# A helical minibinder against a Bacteroidota ATPase

The starting design is an 84-residue minibinder that rests its first, second and fourth helices against a mostly helical surface of an ATPase from Bacteroidota.

Starting design: DIFARYWQSIGRFRNRSQRERLAVMIELLRELIDELGLDDSDAEELSRIEALYERGNDDEALFAYWPLLDKVEDAAEARRRARQ

Target, possibly a single domain of the protein: MKRAVYITGAESTGKSTLTHGLAAHYGAPAVDEFARTYLETLKGPYTYQDLLIIAEGQLEAIRTHRNDELVFYDTDLINIKVWFEEVYKKCPDWLKAAVRLYGHGSYLVCQPDIPWVSDPQRENPERREYLNERYESELDRAGFAWYRVSGTGPDRLASAVRIVDRLLKTDN

A model of the two together, with the target as the first chain:
Amino acid sequence: MKRAVYITGAESTGKSTLTHGLAAHYGAPAVDEFARTYLETLKGPYTYQDLLIIAEGQLEAIRTHRNDELVFYDTDLINIKVWFEEVYKKCPDWLKAAVRLYGHGSYLVCQPDIPWVSDPQRENPERREYLNERYESELDRAGFAWYRVSGTGPDRLASAVRIVDRLLKTDN
Amino acid sequence: DIFARYWQSIGRFRNRSQRERLAVMIELLRELIDELGLDDSDAEELSRIEALYERGNDDEALFAYWPLLDKVEDAAEARRRARQ
Repeated sequence: MKRAVYITGAESTGKSTLTHGLAAHYGAPAVDEFARTYLETLKGPYTYQDLLIIAEGQLEAIRTHRNDELVFYDTDLINIKVWFEEVYKKCPDWLKAAVRLYGHGSYLVCQPDIPWVSDPQRENPERREYLNERYESELDRAGFAWYRVSGTGPDRLASAVRIVDRLLKTDN
Repeated sequence: DIFARYWQSIGRFRNRSQRERLAVMIELLRELIDELGLDDSDAEELSRIEALYERGNDDEALFAYWPLLDKVEDAAEARRRARQ
């Protein structure tokens, strides 16, 4: 049975590291966030058109792997939907539909790391918790299974592996 | 293949609207359907998508586009496997 596992959460919660750790553990593909490589090509701040392209690119990555038996994604379409809503106060109808058609799977929600610092260059910790609450609410609304993943380093990976092992076991 | 060419060039379309990008996507899908010689049902669905696009119903056209692309790409892959 085909299984898509999305690693989601607010920025700087370790999604990429966990995605690649899980992929390596199971010998399965890891799909990197389209936005990361795309934004690195820009000479200035991103625009609404750039976010549309990011959504299209992420959907294409999901479509490309639609027939894989097991795949791990760094981020997901709901993350991008929330991005549209938080920055531009709107979301394209096609993306809302794409969440329904292509977003099926299980979601691991990376929790913010606890040792948070009052650093002028760091985001407000309440913003990360707010965004994670937005993601969890949207996942509930969509009817997608999701699980919180906390901790750091090997302990976080071990926790995620236990969750995924359970998911793969119930497919049998 | 068709998508790889598109995504390799996506940065060139940065200044274009989503509607303009959709026009390119529809043209590429037409080329793929023609190349594969697929049946009338795929051509009819593409014609429906083109009609939605021409009426300015871009979100509905885009929404219909992705499932058709899935079907066409899966058919292409099935043909490649049958020839091996």

Every structure here, and every rise or fall in rank, is computed rather than measured.

In binder helix 1, W7 lies across target F34, E56, G57 and E60, while R14 pairs with target D50. Helix 2 brings Q18 and R21 to target E56. In helix 4, L62, F63 and W66 cover a hydrophobic patch including target L59, W94, L101 and Y102, and the acidic D70, E73 and D74 face target R63 and R66.

## Helix 1 and its neighbours

Binder F13 only grazes target I53. What does F13Y do?

The candidate ranks higher and becomes the parent sequence. Tyrosine is just as marginal a neighbour of target I53, so the contacts do not explain the gain.

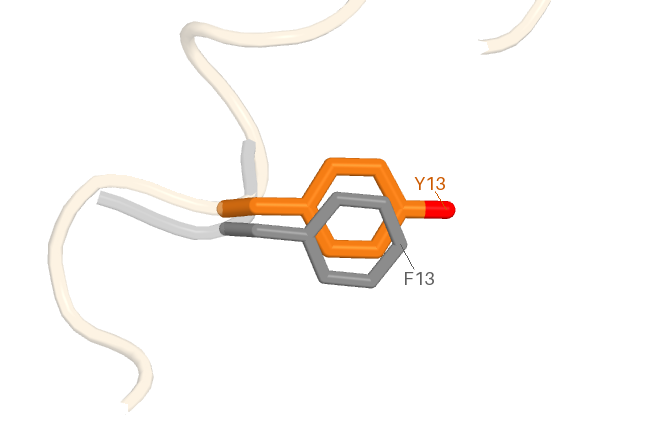
F13Y, with the old side chain gray and the new one orange; target residues, blue in other close-ups, are too distant to appear. The close-ups each come from a single predicted structure, whose polar contacts are dashed; the description keeps to bonds found in a majority of the models.

Binder F3 has no lasting contact with the target. How does F3Y fare?

It scores below the parent sequence. Y3 now leans on target E60, a reminder that an added contact need not help.

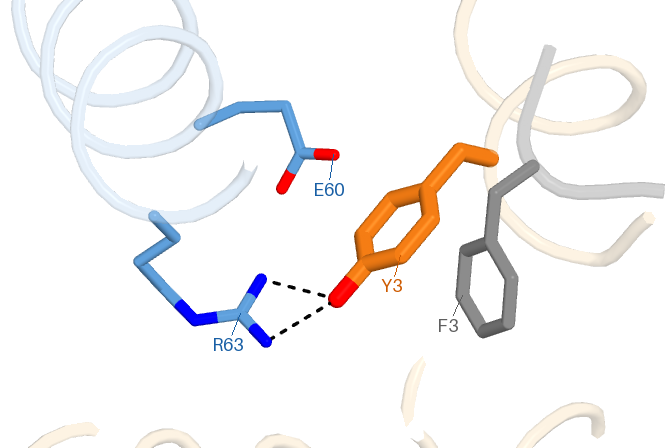
F3Y beside target E60 and R63.

Binder I10 touches target Y38 and I53, S17 skims target Q49, Q18 hydrogen-bonds to target Q49 and E56, and E73 pairs with target R63 and R66. What follows from I10V, S17A, Q18E and E73V?

The candidate ranks far lower and cannot be placed reliably. An acid beside target E56 and the loss of salt bridges may both contribute.

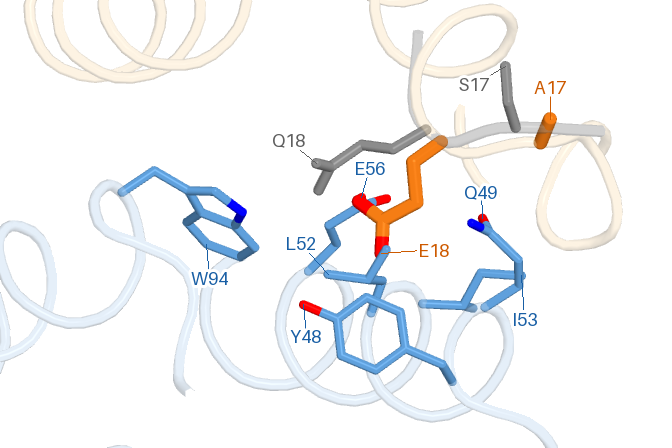
Q18E and S17A, overlaid on the parent pose near target Q49, E56 and W94.

## Helix 4 and the surrounding contacts

Binder W66 nestles against target L59, R63 and Y102, while D70 forms salt bridges with target R63 and R66. Where do W66Y and D70T leave the design?

They leave it far below the parent sequence. Y66 reaches target W94, and T70 hydrogen-bonds to target R63 and Y102 but forms no salt bridge. The lost charge is a plausible cause, though this pair cannot establish it.

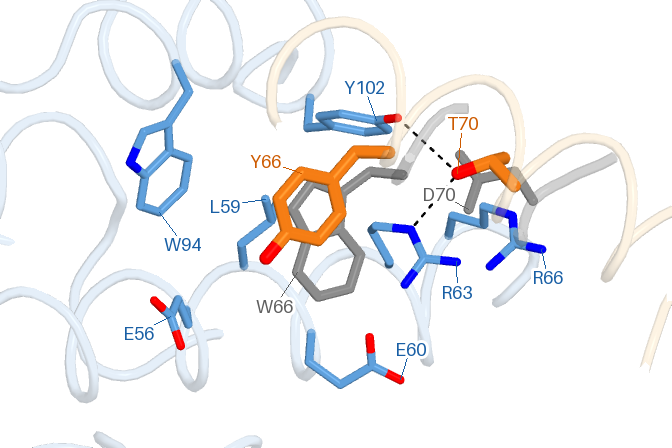
W66Y and D70T among target L59, R63, R66, W94 and Y102.

Binder I10 sits against target Y38 and I53, whereas E77 has no regular partner. How do I10L and E77L compare?

The pair is inferior by the score. L10 exchanges target Y38 for F34, and L77 remains unengaged. Leucine's branching may fit less well, but either substitution could be responsible.

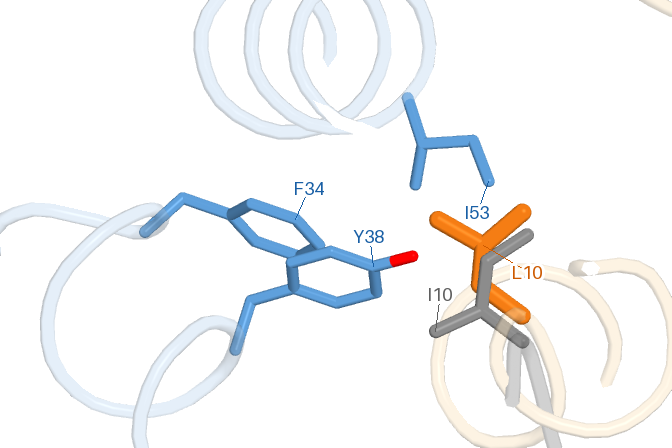
I10L with target F34, Y38 and I53.

Binder L62 rests on target W94, and D70 bridges target R63 and R66. What happens with L62H and D70E?

The design scores far lower, with no dependable placement. The acid survives, so its extra length, the more polar ring at position 62, or both may be at fault.

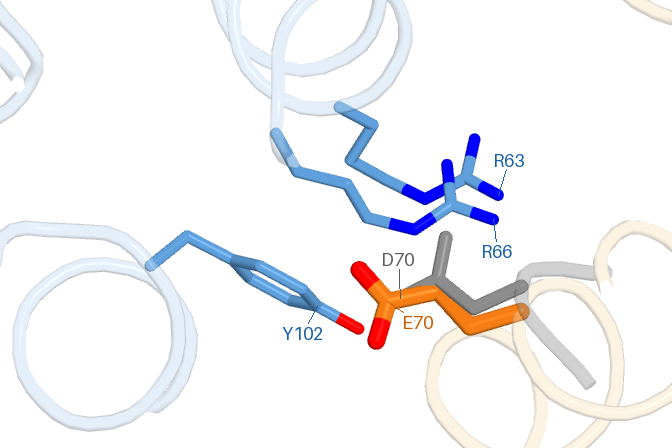
D70E near target R63, R66 and Y102.

What does W66F alone do, given the binder tryptophan's contacts with target L59, R63 and Y102?

It ranks lower. Phenylalanine keeps those partners and the backbone hydrogen bond with target Y102, leaving no obvious explanation in the contacts.

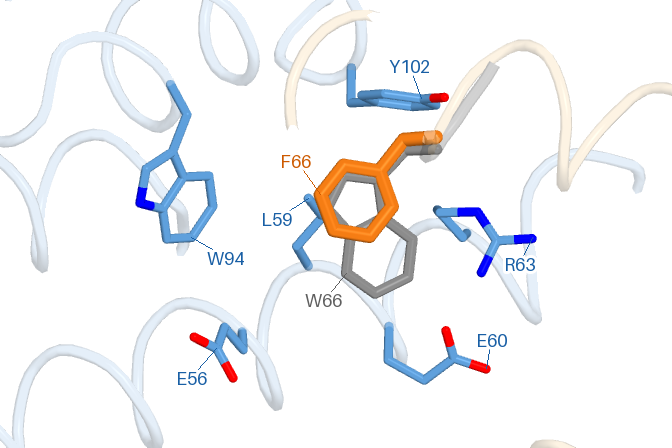
W66F surrounded by target L59, R63, W94 and Y102.

Binder D70 and E73 each pair with target R63 and R66. What is the effect of D70K and E73M?

This candidate is far inferior by the score, and its position is uncertain. Removing both acids and putting lysine near the arginines probably turns attraction into repulsion.

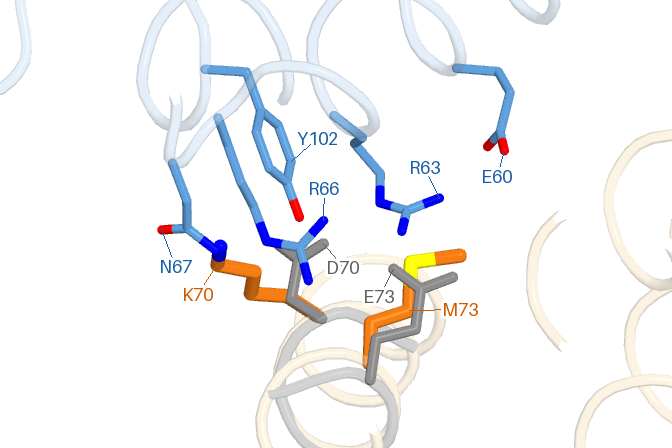
D70K and E73M, superimposed on the parent pose beside target R63 and R66.

Binder R14 touches target L42 and pairs with target D50, while W66 meets target L59, R63 and Y102. How do R14N and W66L fare?

They rank far lower, and no convincing complex emerges. Losing a salt bridge and an aromatic ring may loosen two separate parts of the modelled interface.

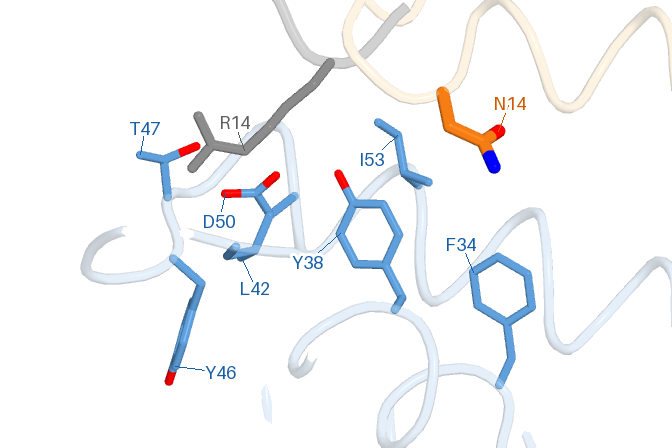
R14N, overlaid on the parent pose near target L42 and D50.

Binder Q18 and R21 both engage target Q49 and E56, L62 covers target W94, and P67 brushes target Y102. What comes of Q18E, R21L, L62N and P67N?

The result scores far below the parent sequence, without a reliable arrangement. One possible reason is that target E56 loses a positive partner and gains a negative neighbour.

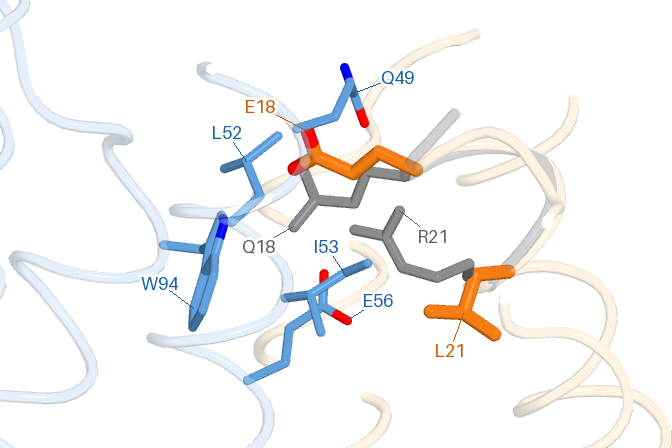
Q18E and R21L, set into the parent pose by target Q49, I53 and E56.

Binder D70 makes salt bridges to target R63 and R66. What does D70T do by itself?

It ranks far lower. Threonine hydrogen-bonds to target R63 and Y102, but neutral bonds apparently cannot replace the charge pairing. This substitution could therefore account for the earlier fall alongside W66Y.

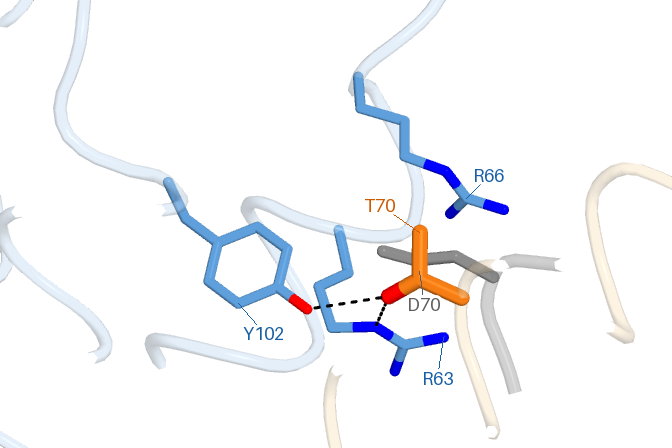
D70T facing target R63, R66 and Y102.

## Helix 1 and the charge pairs

Binder I10 contacts target Y38 and I53, R14 pairs with target D50, and E73 and D74 both pair with target R66. Where do I10D, R14V, E73Q and D74N rank?

The candidate ranks far below the parent sequence and has no trustworthy placement. It probably suffers from removing salt bridges while pressing an acid against nonpolar side chains.

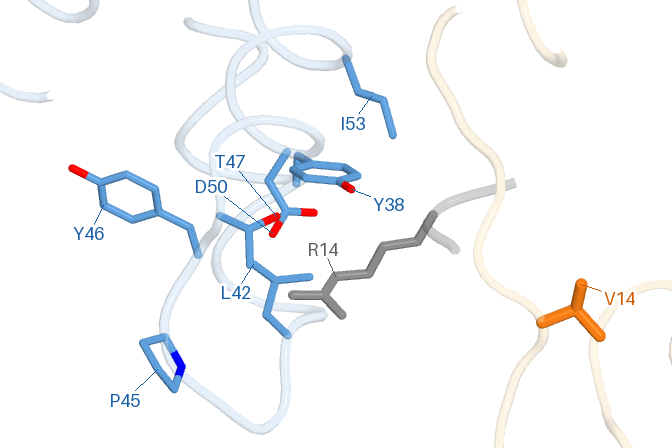
R14V, superimposed on the parent pose near target Y38, L42 and D50.

Binder R14 meets target D50, S17 skims target Q49, L62 touches target W94, and E73 faces target R63 and R66. What about R14E, S17A, L62E and E73R?

By the score, this is far inferior, and its orientation is unresolved. Both charge reversals would bring like charges together, although no single substitution can be blamed.

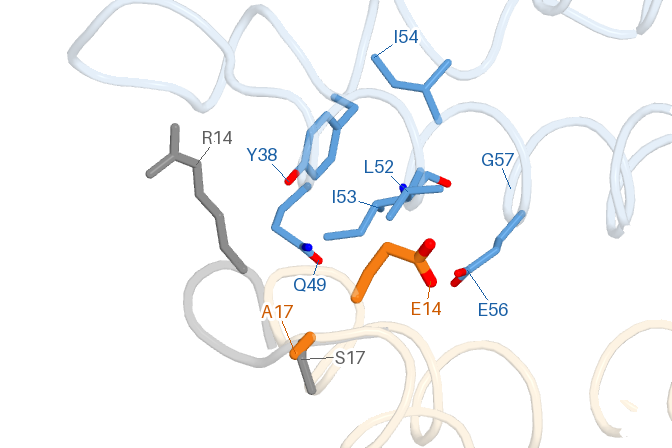
R14E and S17A, overlaid on the parent pose with target Y38, Q49 and I53.

Binder Y13 makes only glancing contact with target I53. How does Y13L turn out?

It scores far lower. L13 has no persistent target contact, and binder W7 loses target F34, E56 and G57. An aromatic ring at position 13 may help hold helix 1 in place.

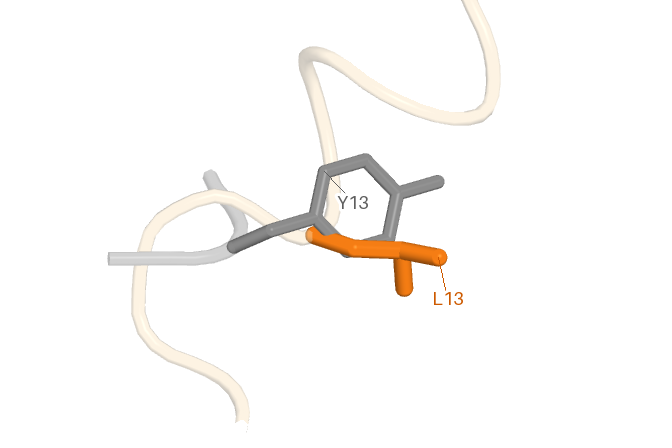
Y13L, with no target residue near enough to show.

## The hydrophobic patches and their edges

Binder L62 lies against target W94. What does L62Q do?

The candidate ranks far lower. Q62 retains that contact and hydrogen-bonds to target E56, but binder I10 loses target Y38 and I53, and binder Q18 loses target L52. The new bond may come at the expense of packing elsewhere.

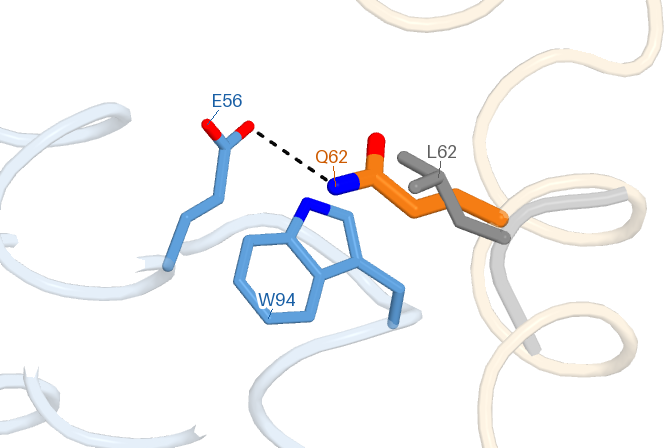
L62Q next to target E56 and W94.

Binder S9 has no regular partner, R16 grazes target Q49, L62 touches target W94, and W66 meets target L59, R63 and Y102. What follows from S9N, R16M, L62Q and W66Y?

Together they score above the parent sequence, and all are carried forward. Q62 again bonds to target E56, while Y66 adds target W94 to the tryptophan's partners. N9 and M16 gain no contacts. The smaller ring at position 66 may accommodate glutamine a helical turn away, but the credit belongs to the whole set.

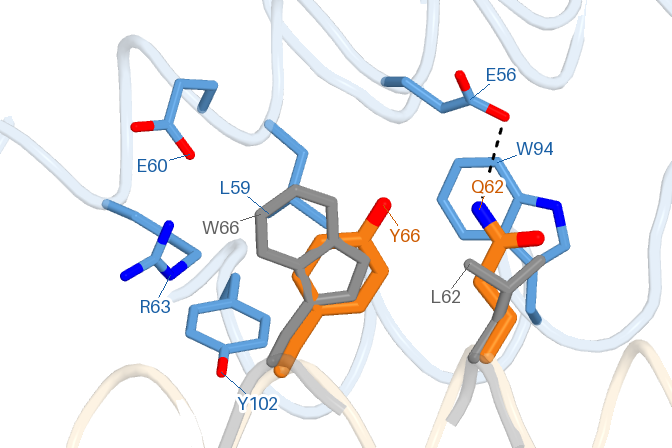
W66Y and L62Q among target E56, L59, R63, W94 and Y102.

Binder W7 spans target F34, E56, G57 and E60, and L69 leans on target R63. How do W7Q and L69V compare?

They rank lower. V69 still reaches target R63, but Q7 holds no lasting contact. Losing the broad ring is the likelier cause, even though binder F3 and Y6 pick up contacts.

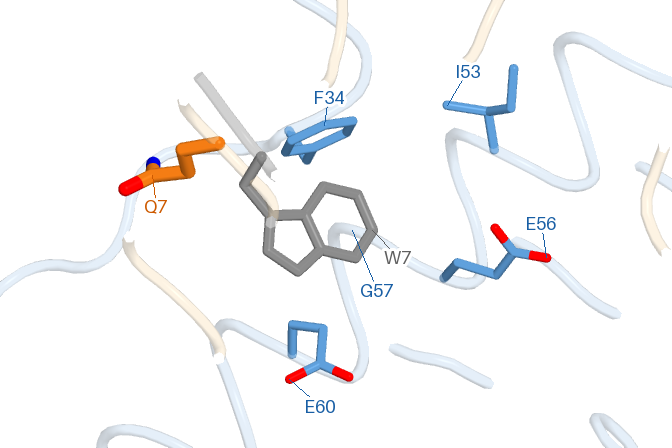
W7Q with target F34, E56, G57 and E60.

Binder Y53, in helix 3, has no consistent target contact, and P67 lightly brushes target L101 and Y102. What do Y53H and P67V do?

The candidate is superior by the score and becomes the parent sequence. Neither position gains contacts, and binder D74 loses its hydrogen bond to target N67. Replacing proline may steady helix 4, though Y53H could also contribute.

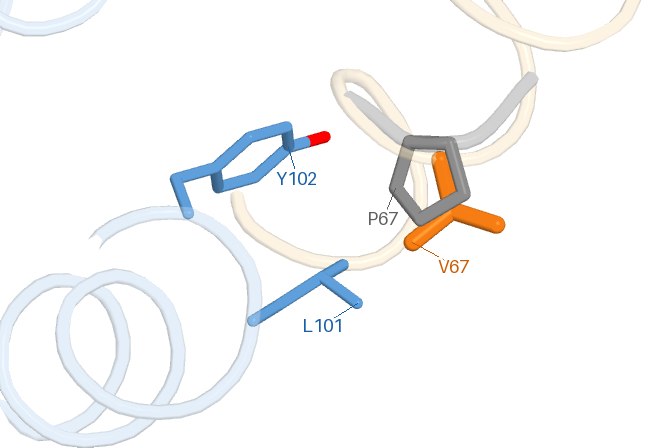
P67V beside target L101 and Y102.

## The whole interface

The best design ranks far above the start and has a confidently predicted interface. It carries S9N, F13Y, R16M, Y53H, L62Q, W66Y and P67V.

Final design: DIFARYWQNIGRYRNMSQRERLAVMIELLRELIDELGLDDSDAEELSRIEALHERGNDDEAQFAYYVLLDKVEDAAEARRRARQ

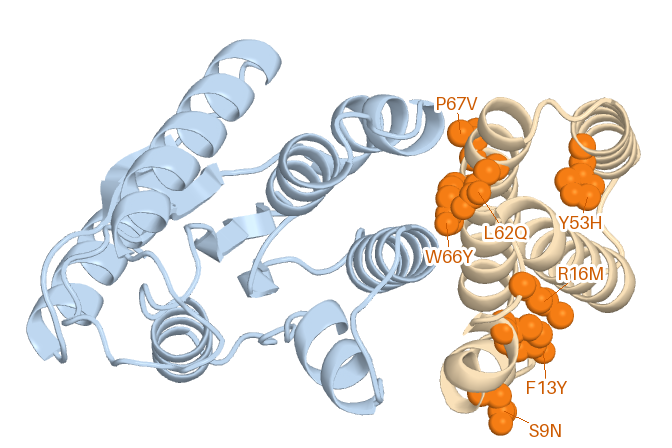
The final complex, with the target pale blue, the binder pale orange and side chains that differ from the start as orange spheres.

The predictions favor complementary charges: binder D70, E73 and D74 opposite the target's R63 and R66, and binder R14 and R21 opposite target D50 and E56, respectively. The evidence is clearest for aspartate at position 70. They also favor keeping binder W7, I10 and F63 for packing, neutral Q18 by target Q49 and L52, and tyrosine at position 13 despite its slight contact.

Near target W94, binder Q62 and Y66 are favored as part of a set with N9 and M16, and V67 is favored together with H53. The predictions argue against L62Q or W66F alone, against leucine at position 13, and against combinations that remove W7 or neutralize or reverse the paired charges.